Client: My target is a DUF3052 domain-containing protein from Bacteroidota: MQETIKKFKFKDKGIVLNAPDSLEDKFVELGFETSLHKEDKSKNTLVFINNQKEYLDFLTNSLERIEDDSVLWFGYPKGTSKIKTDINRDTIRTTGEEFGITTVTAVSINETWSALRFRPIDKVGKR

The starting design is an 84-residue minibinder: MSAREELLRILEEADKDEDYPLQYLIDQVSRLIKKFGFSPEEFFRLLREIAREYPFKSEVLENIFEFMMEDYGVPDSYYYELFQ

Here is the predicted structure of the unmutated complex.
Amino acid sequence: MQETIKKFKFKDKGIVLNAPDSLEDKFVELGFETSLHKEDKSKNTLVFINNQKEYLDFLTNSLERIEDDSVLWFGYPKGTSKIKTDINRDTIRTTGEEFGITTVTAVSINETWSALRFRPIDKVGKR
Amino acid sequence: MSAREELLRILEEADKDEDYPLQYLIDQVSRLIKKFGFSPEEFFRLLREIAREYPFKSEVLENIFEFMMEDYGVPDSYYYELFQ
């Protein structure tokens, strides 16, 4: 787990949202908080999403609580996992682009979960 | 141009650009795999050979490996072969 967390390149301890029960305890042991603060924007954020509804709910209601161009990751079920879902790497990217963010990095968390790092579209290099 | 030369160009471009779009990397690698008719194992061997010869950032190599796992079903166990 510690080696996996290094891949996220968090600049400080952060916030992990909606983590599977099996992973949440490990993040909490490493000093992660599990809820957003009302007063401060989050600078290091990992959000687990199981499906399109959870993803859209976050983008619509919570993205404003994330600091602009901070470290933002979405964890999602791998296509090879047993978790049934209506999202994948492609749909997560295209939906996020409707909200002004796009993908720059992918990492594996474990056998079940992958993560995508997002940045504002205007900060990502053009083709 | 050979597949090796083409892959090396893709990796060099991605390696020097910190704001490189992930989808552009995926599209270029996918097109290369299709162009040369690689099996996933053949492509992995080529990637591994190049990764051992050139000091590309682990982030770039990991981005391609995640693509291979998701799109081609490459096992997680291949991960440490790439970074060893």

How does it sit?

Consultant: Binder helices 2 and 4 meet the target strand running from Thr103 to Ser108, with binder Leu22, Asn63 and Glu66 hydrogen bonding to its backbone. The loop before helix 2 rests on target Val124 and Gly125, while acidic binder residues pair with target Lys7, Lys9, Lys78 and Arg89. All structures and outcomes here are computed estimates, not measurements.

Client: Binder Asp19 lies against target Val124 and Gly125, bonding backbone to backbone with the latter. Label aspartate 19 to glycine as a gain, loss or neutral for binding.

Consultant: A predicted gain, and it carries forward. Gly19 gives up the packing but keeps the hydrogen bond, which needs no side chain. Its flexibility may help the loop settle.

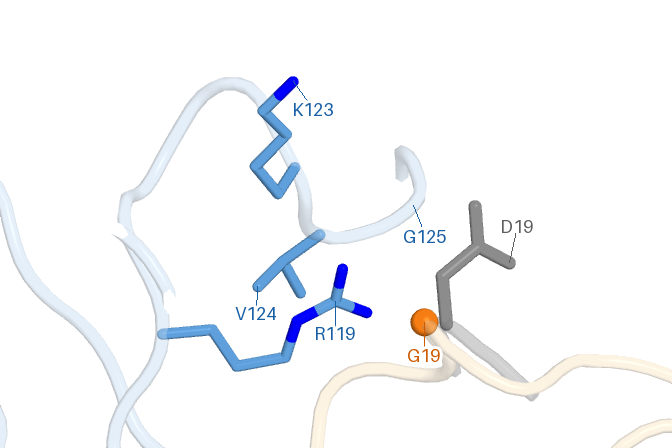
Aspartate 19 to glycine near target Val124 and Gly125, with the old side chain gray, the new residue orange and target residues blue. Each close-up shows one of several predicted models, with close polar atoms joined by dashes; the text follows the consensus of the predictions, so the two can differ.

Client: Binder Ile26 touches target Arg89, while Glu62 touches target Val107 and forms a salt bridge with Lys7. Assume isoleucine 26 to aspartate and glutamate 62 to tryptophan are introduced. Is binding predicted to drop?

Consultant: Yes, it's predicted to drop sharply. No reliable bound arrangement emerges, so contacts can't explain it. Lost packing at 26 or added bulk at 62 could be responsible.

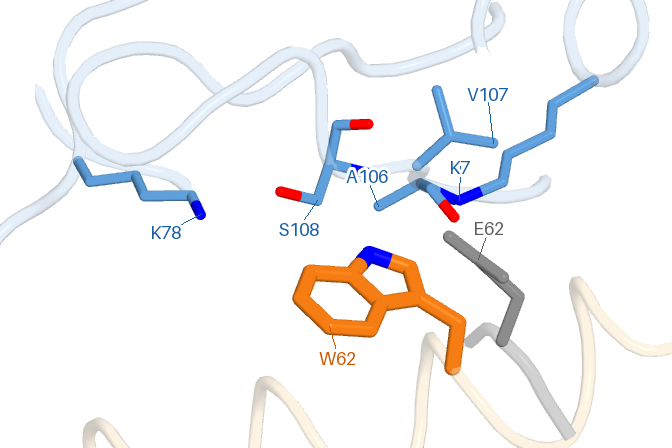
Glutamate 62 to tryptophan, with target Lys7, Ala106 and Val107.

Client: How does binding shift, if at all, with just glutamate 62 to aspartate, shortening that partner of target Lys7 and Val107?

Consultant: It hardly shifts in the prediction, so Glu62 stays. Asp62 only grazes target Lys7 and Ala106, but binder Tyr79 gains a hydrogen bond to Lys7, perhaps offsetting the lost salt bridge.

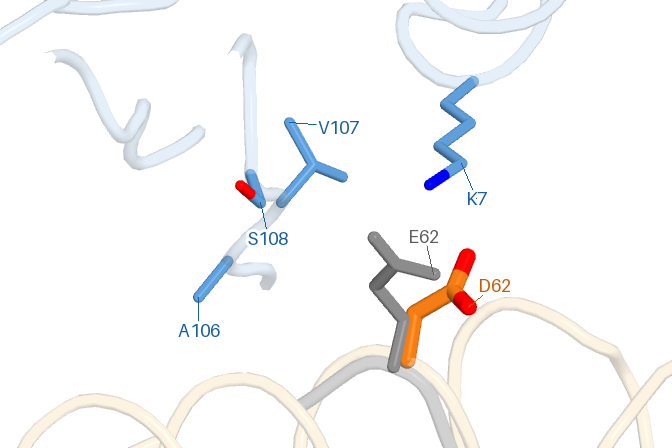
Glutamate 62 to aspartate, with target Lys7, Ala106 and Val107.

Client: Binder Glu70 hydrogen bonds to target Tyr76, and Glu62 pairs with target Lys7. Classify glutamate 62 to methionine plus glutamate 70 to phenylalanine: enhancing, neutral or detrimental?

Consultant: Strongly detrimental to predicted affinity, and the binder's placement becomes uncertain. Removing two acids facing a positively charged surface is a plausible cause, though their effects can't be separated.

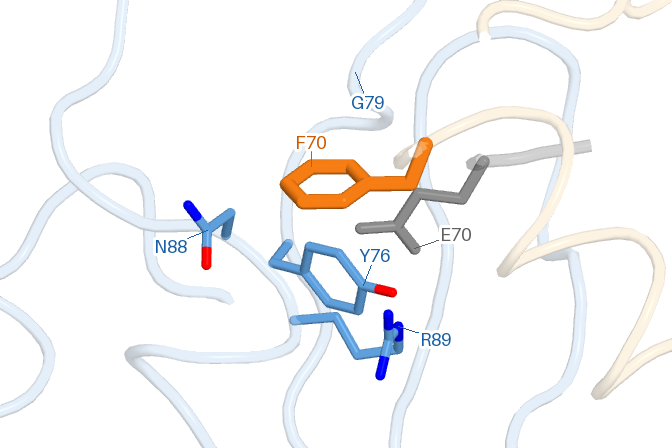
Glutamate 70 to phenylalanine, with target Tyr76 and Arg89.

Client: Binder Leu22 rests on target Thr103 and Val104. Binder Glu66 touches target Ala106 and hydrogen bonds to Ser108 and Ser114. Describe the change in predicted affinity from leucine 22 to methionine with glutamate 66 to serine.

Consultant: Predicted affinity falls steeply. Met22 reaches further, adding target Thr105, Ala106 and Leu116, but Ser66 loses the hydrogen bonds and only brushes target Arg89 and Ala106. Binder Glu62 also lets go of target Lys7. Serine may offer the strand too little surface, or methionine may shift the fit.

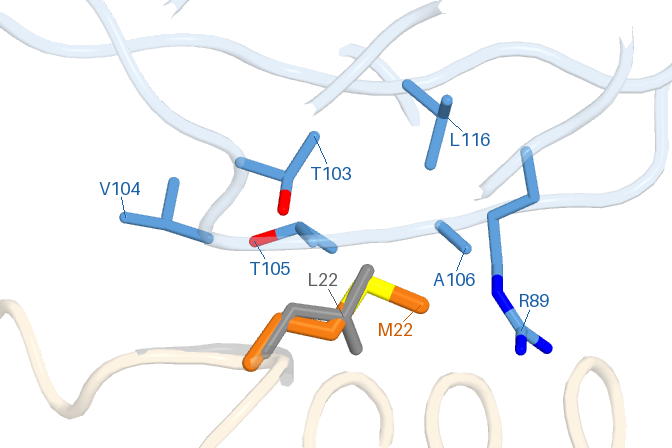
Leucine 22 to methionine, with target Thr103 through Ala106 and Leu116.

Client: Binder Met69 skims target Lys78 and Ser108, and Tyr79 leans on target Lys7. Is methionine 69 to valine with tyrosine 79 to glutamate a gain, a loss or neutral?

Consultant: A gain in computed binding, so both join Gly19 in the best design so far. Val69 scarcely reaches target Thr80, while Glu79 forms a salt bridge with target Lys7. That charge pair is an appealing explanation, but this variant can't assign the credit.

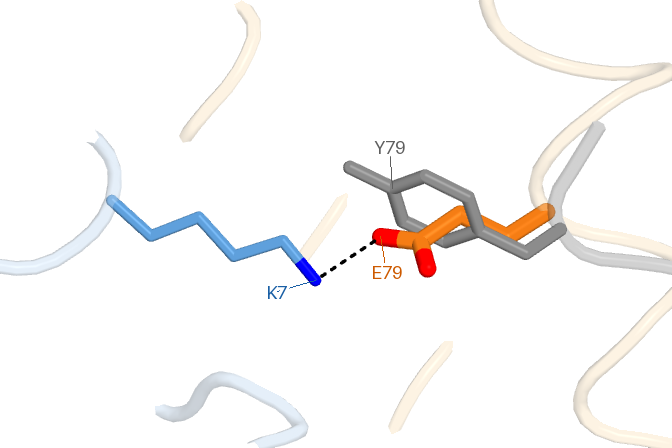
Tyrosine 79 to glutamate, with target Lys7.

Client: Binder Tyr20 lies against target Arg127. Binder Glu66 runs along target Ala106 to Ser108 and bonds to Ser108 and Ser114. With tyrosine 20 to leucine and glutamate 66 to tyrosine, is binding expected to drop?

Consultant: Yes, it's expected to drop. Leu20 contacts target Lys126 instead. Tyr66 touches target Arg89 and Ala106 and hydrogen bonds to Tyr76, which loses its bond to binder Glu70. The loop contacts also rearrange, so either site could be the cause.

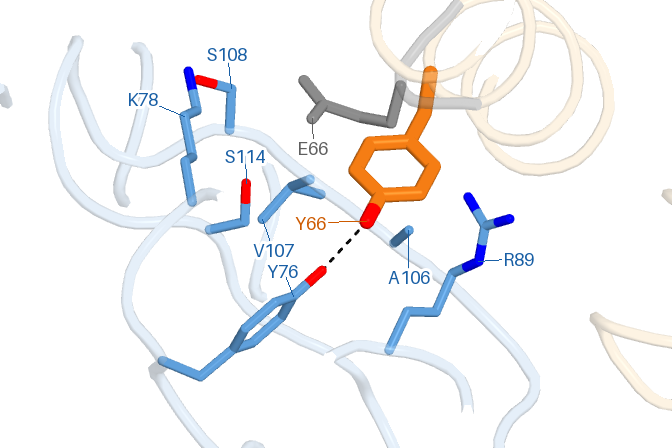
Glutamate 66 to tyrosine, with target Tyr76, Arg89, Ala106 and Ser108.

Client: Binder Asp76 forms a salt bridge with target Lys78. Can you tell me how binding shifts with aspartate 76 to histidine?

Consultant: Modelled binding stays about level, and Asp76 remains. His76 hydrogen bonds to target Ser108, while binder Glu66 takes over the pairing with target Lys78, which probably compensates.

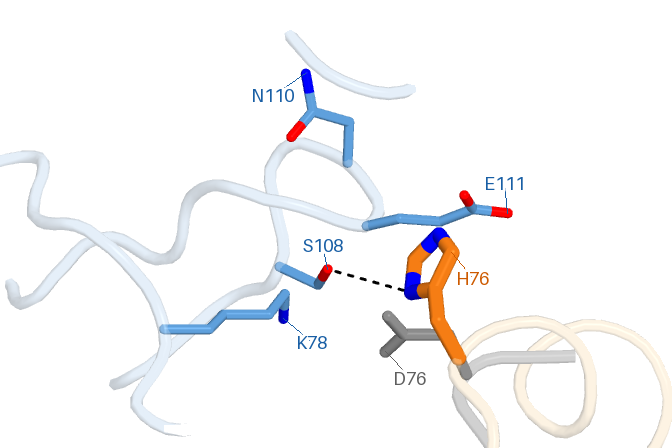
Aspartate 76 to histidine, with target Lys78 and Ser108.

Client: Binder Glu13 just reaches target Arg127, and Glu79 pairs with target Lys7. How would you classify glutamate 13 to glutamine with glutamate 79 to glycine?

Consultant: Very detrimental, by prediction. Gln13 remains marginal, Gly79 has no lasting target contact, and binder Glu18 loses its backbone hydrogen bond to target Arg119. The missing salt bridge may matter, and glycine may loosen helix 5, but Gln13 could contribute too.

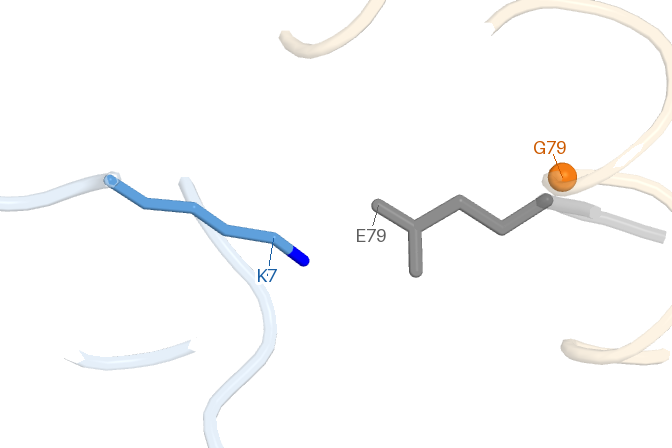
Glutamate 79 to glycine, with target Lys7.

Client: What happens to predicted affinity with tyrosine 20 to tryptophan, where the binder loop meets target Arg127?

Consultant: Predicted affinity falls a long way. Trp20 still touches Arg127, but binder Glu18 loses its bond to target Arg119, and binder Pro21 leaves target Gly125. The larger ring seems to disturb its neighbors in the loop.

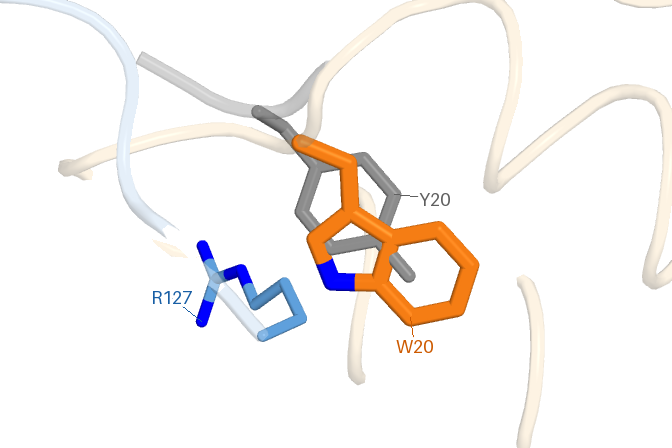
Tyrosine 20 to tryptophan, with target Arg127.

Client: Binder Asn63 touches target Thr105 and hydrogen bonds to the backbone of Val104 and Ala106. Label asparagine 63 to tyrosine: gain, loss or neutral?

Consultant: A large predicted loss, with no trustworthy docking to inspect. This position sits close against the target strand, probably leaving no room for an aromatic ring.

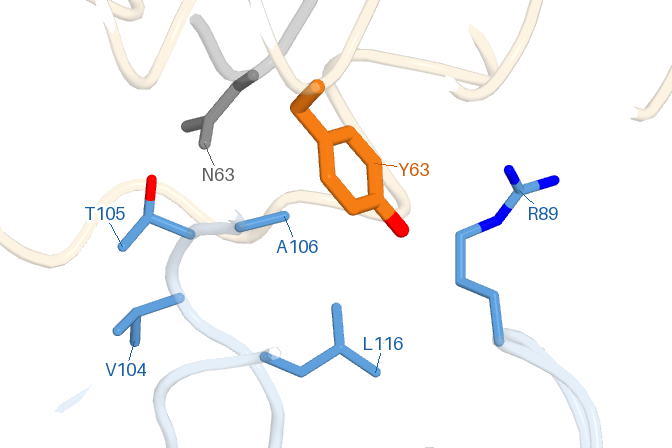
Asparagine 63 to tyrosine, with target Val104, Thr105 and Ala106.

Client: Assume glutamate 79 to threonine, changing only that salt bridge partner of target Lys7. Is binding predicted to drop?

Consultant: Yes, it's predicted to drop. Thr79 makes no consistent contact with the target. As a lone mutation, it supports the idea that glutamate's charge and reach are useful here.

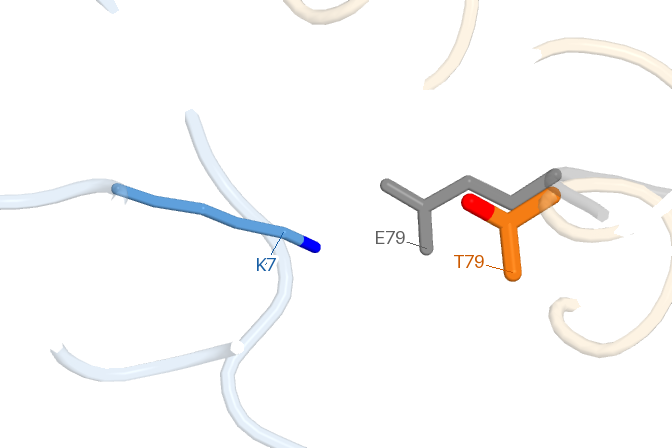
Glutamate 79 to threonine, with target Lys7.

Client: Binder Gln23 lies along target Arg93 and hydrogen bonds to it. How does binding shift, if at all, with glutamine 23 to isoleucine?

Consultant: It shifts downward in the prediction. Ile23 keeps the packing, but its side chain can't hydrogen bond, and the link from binder Glu18 to target Arg119 also goes. Arg93 appears to prefer a polar partner.

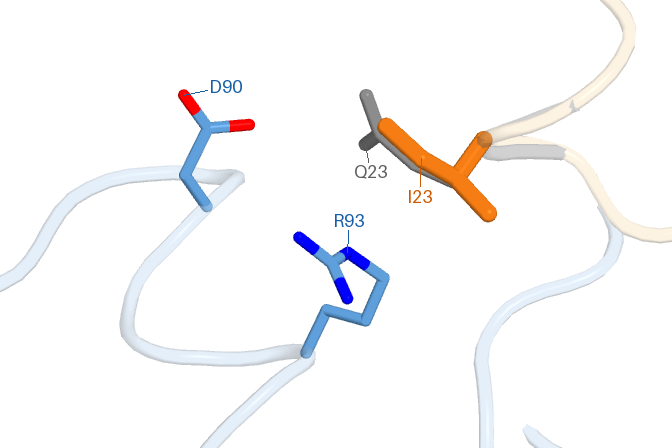
Glutamine 23 to isoleucine, with target Asp90 and Arg93.

Client: Binder Glu70 bonds to target Tyr76, and Glu79 to target Lys7. Is glutamate 70 to aspartate with glutamate 79 to arginine enhancing, neutral or detrimental?

Consultant: Heavily detrimental to computed affinity. Asp70 trades the Tyr76 bond for a salt bridge with target Arg89, while Arg79 puts positive charge near target Lys7 and Lys78. Repulsion and the shorter reach at 70 could both contribute.

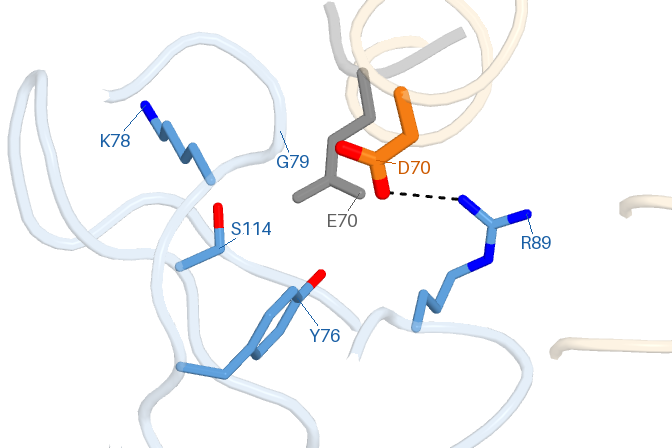
Glutamate 70 to aspartate, with target Tyr76, Lys78 and Arg89.

Client: Binder Glu62 pairs with target Lys7, and Asn63 bonds to the target backbone at Val104 and Ala106. Describe the effect of glutamate 62 to lysine with asparagine 63 to glutamate.

Consultant: Predicted affinity falls sharply, and the binder has no dependable placement. Lys62 might repel target Lys7, while Glu63 is longer than asparagine and lacks its side-chain hydrogen bond donor.

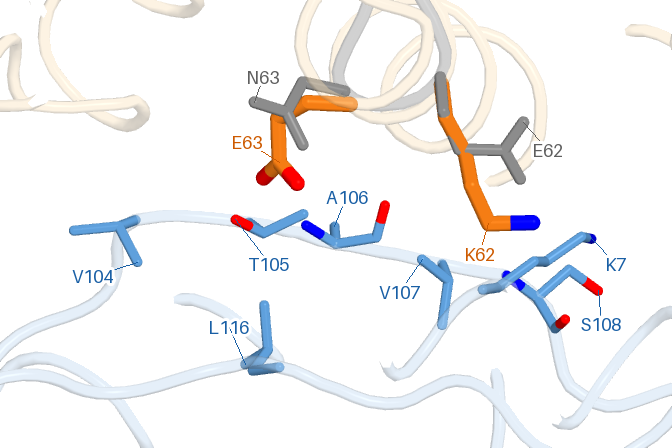
Glutamate 62 to lysine and asparagine 63 to glutamate, overlaid on the earlier design's pose, with target Lys7 and Val104 through Ser108.

Client: Binder Asn63 bonds to target Val104 and Ala106, and Glu66 to target Ser108 and Ser114. What label fits asparagine 63 to serine with glutamate 66 to threonine?

Consultant: A large predicted gain, and both carry forward. Ser63 hydrogen bonds to the backbone of target Ala106 through both its side chain and its own backbone. Thr66 sits against target Ala106 and Val107 and keeps the bond to Ser108's backbone. Binder Leu22 now also reaches target Thr105 and Ala106, and binder Ser58 replaces Glu59 as the partner of target Lys9.

Shorter side chains may let helix 4 approach the strand, with threonine's methyl group supplying packing that serine at 66 lacks. Neither mutation can be credited alone.

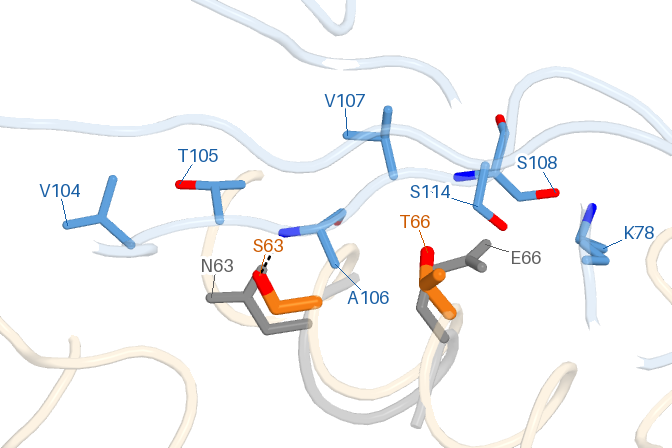
Asparagine 63 to serine and glutamate 66 to threonine, with target Val104 through Ser108 and Ser114.

Client: Binder Ser58 hydrogen bonds to target Lys9, while Asp76 engages target Lys78 and Ser108. Given serine 58 to threonine and aspartate 76 to leucine, is binding predicted to drop?

Consultant: No, it's predicted to stay about level, and neither is kept. Thr58 preserves the Lys9 bond, Leu76 settles against target Asn110 and Glu111, and binder Glu13 gains a salt bridge with target Arg127. These contacts may balance those lost with Asp76.

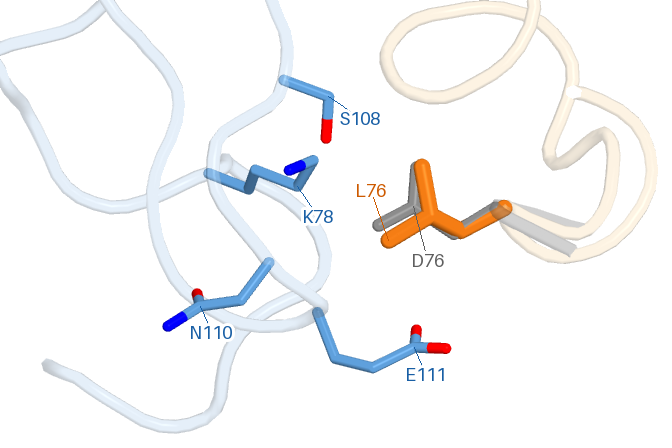
Aspartate 76 to leucine, with target Lys78, Ser108, Asn110 and Glu111.

Client: Which design is best overall?

Consultant: The one combining aspartate 19 to glycine, asparagine 63 to serine, glutamate 66 to threonine, methionine 69 to valine and tyrosine 79 to glutamate. It is predicted to bind far better than the start, with a confidently modelled interface.

Its sequence is: MSAREELLRILEEADKDEGYPLQYLIDQVSRLIKKFGFSPEEFFRLLREIAREYPFKSEVLESIFTFMVEDYGVPDSYEYELFQ

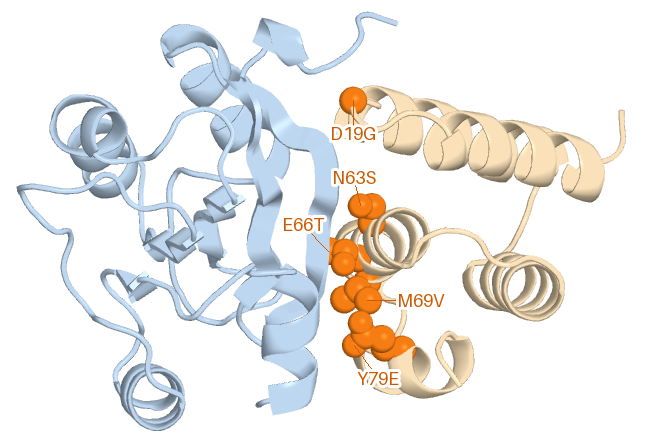
The final complex, with the target pale blue, the binder pale orange and side chains that differ from the start as orange spheres.

Client: What does this target want from a binder?

Consultant: The predictions favor a close fit along the target strand from Thr103 to Ser108. Binder Leu22 supplies hydrophobic packing and a backbone bond, while the small hydroxyl-bearing pair Ser63 and Thr66 bonds to the strand's backbone.

Around that core, they favor acids facing the target's positive charges: binder Glu62 and Glu79 by target Lys7, and binder Glu70 and Asp71 by target Arg89, with Glu70 also reaching target Tyr76. They also favor a hydrogen bonding glutamine at binder position 23, and glycine at 19 with tyrosine at 20 in the loop. Position 76 is more forgiving, and 62 tolerates the shorter acid.

They argue against tyrosine at 63, tryptophan at 20, isoleucine at 23 and giving up the acid at 79. Tyrosine or serine at 66, and hydrophobic or positive residues at 62, also look unfavorable, though that evidence comes only from paired mutations.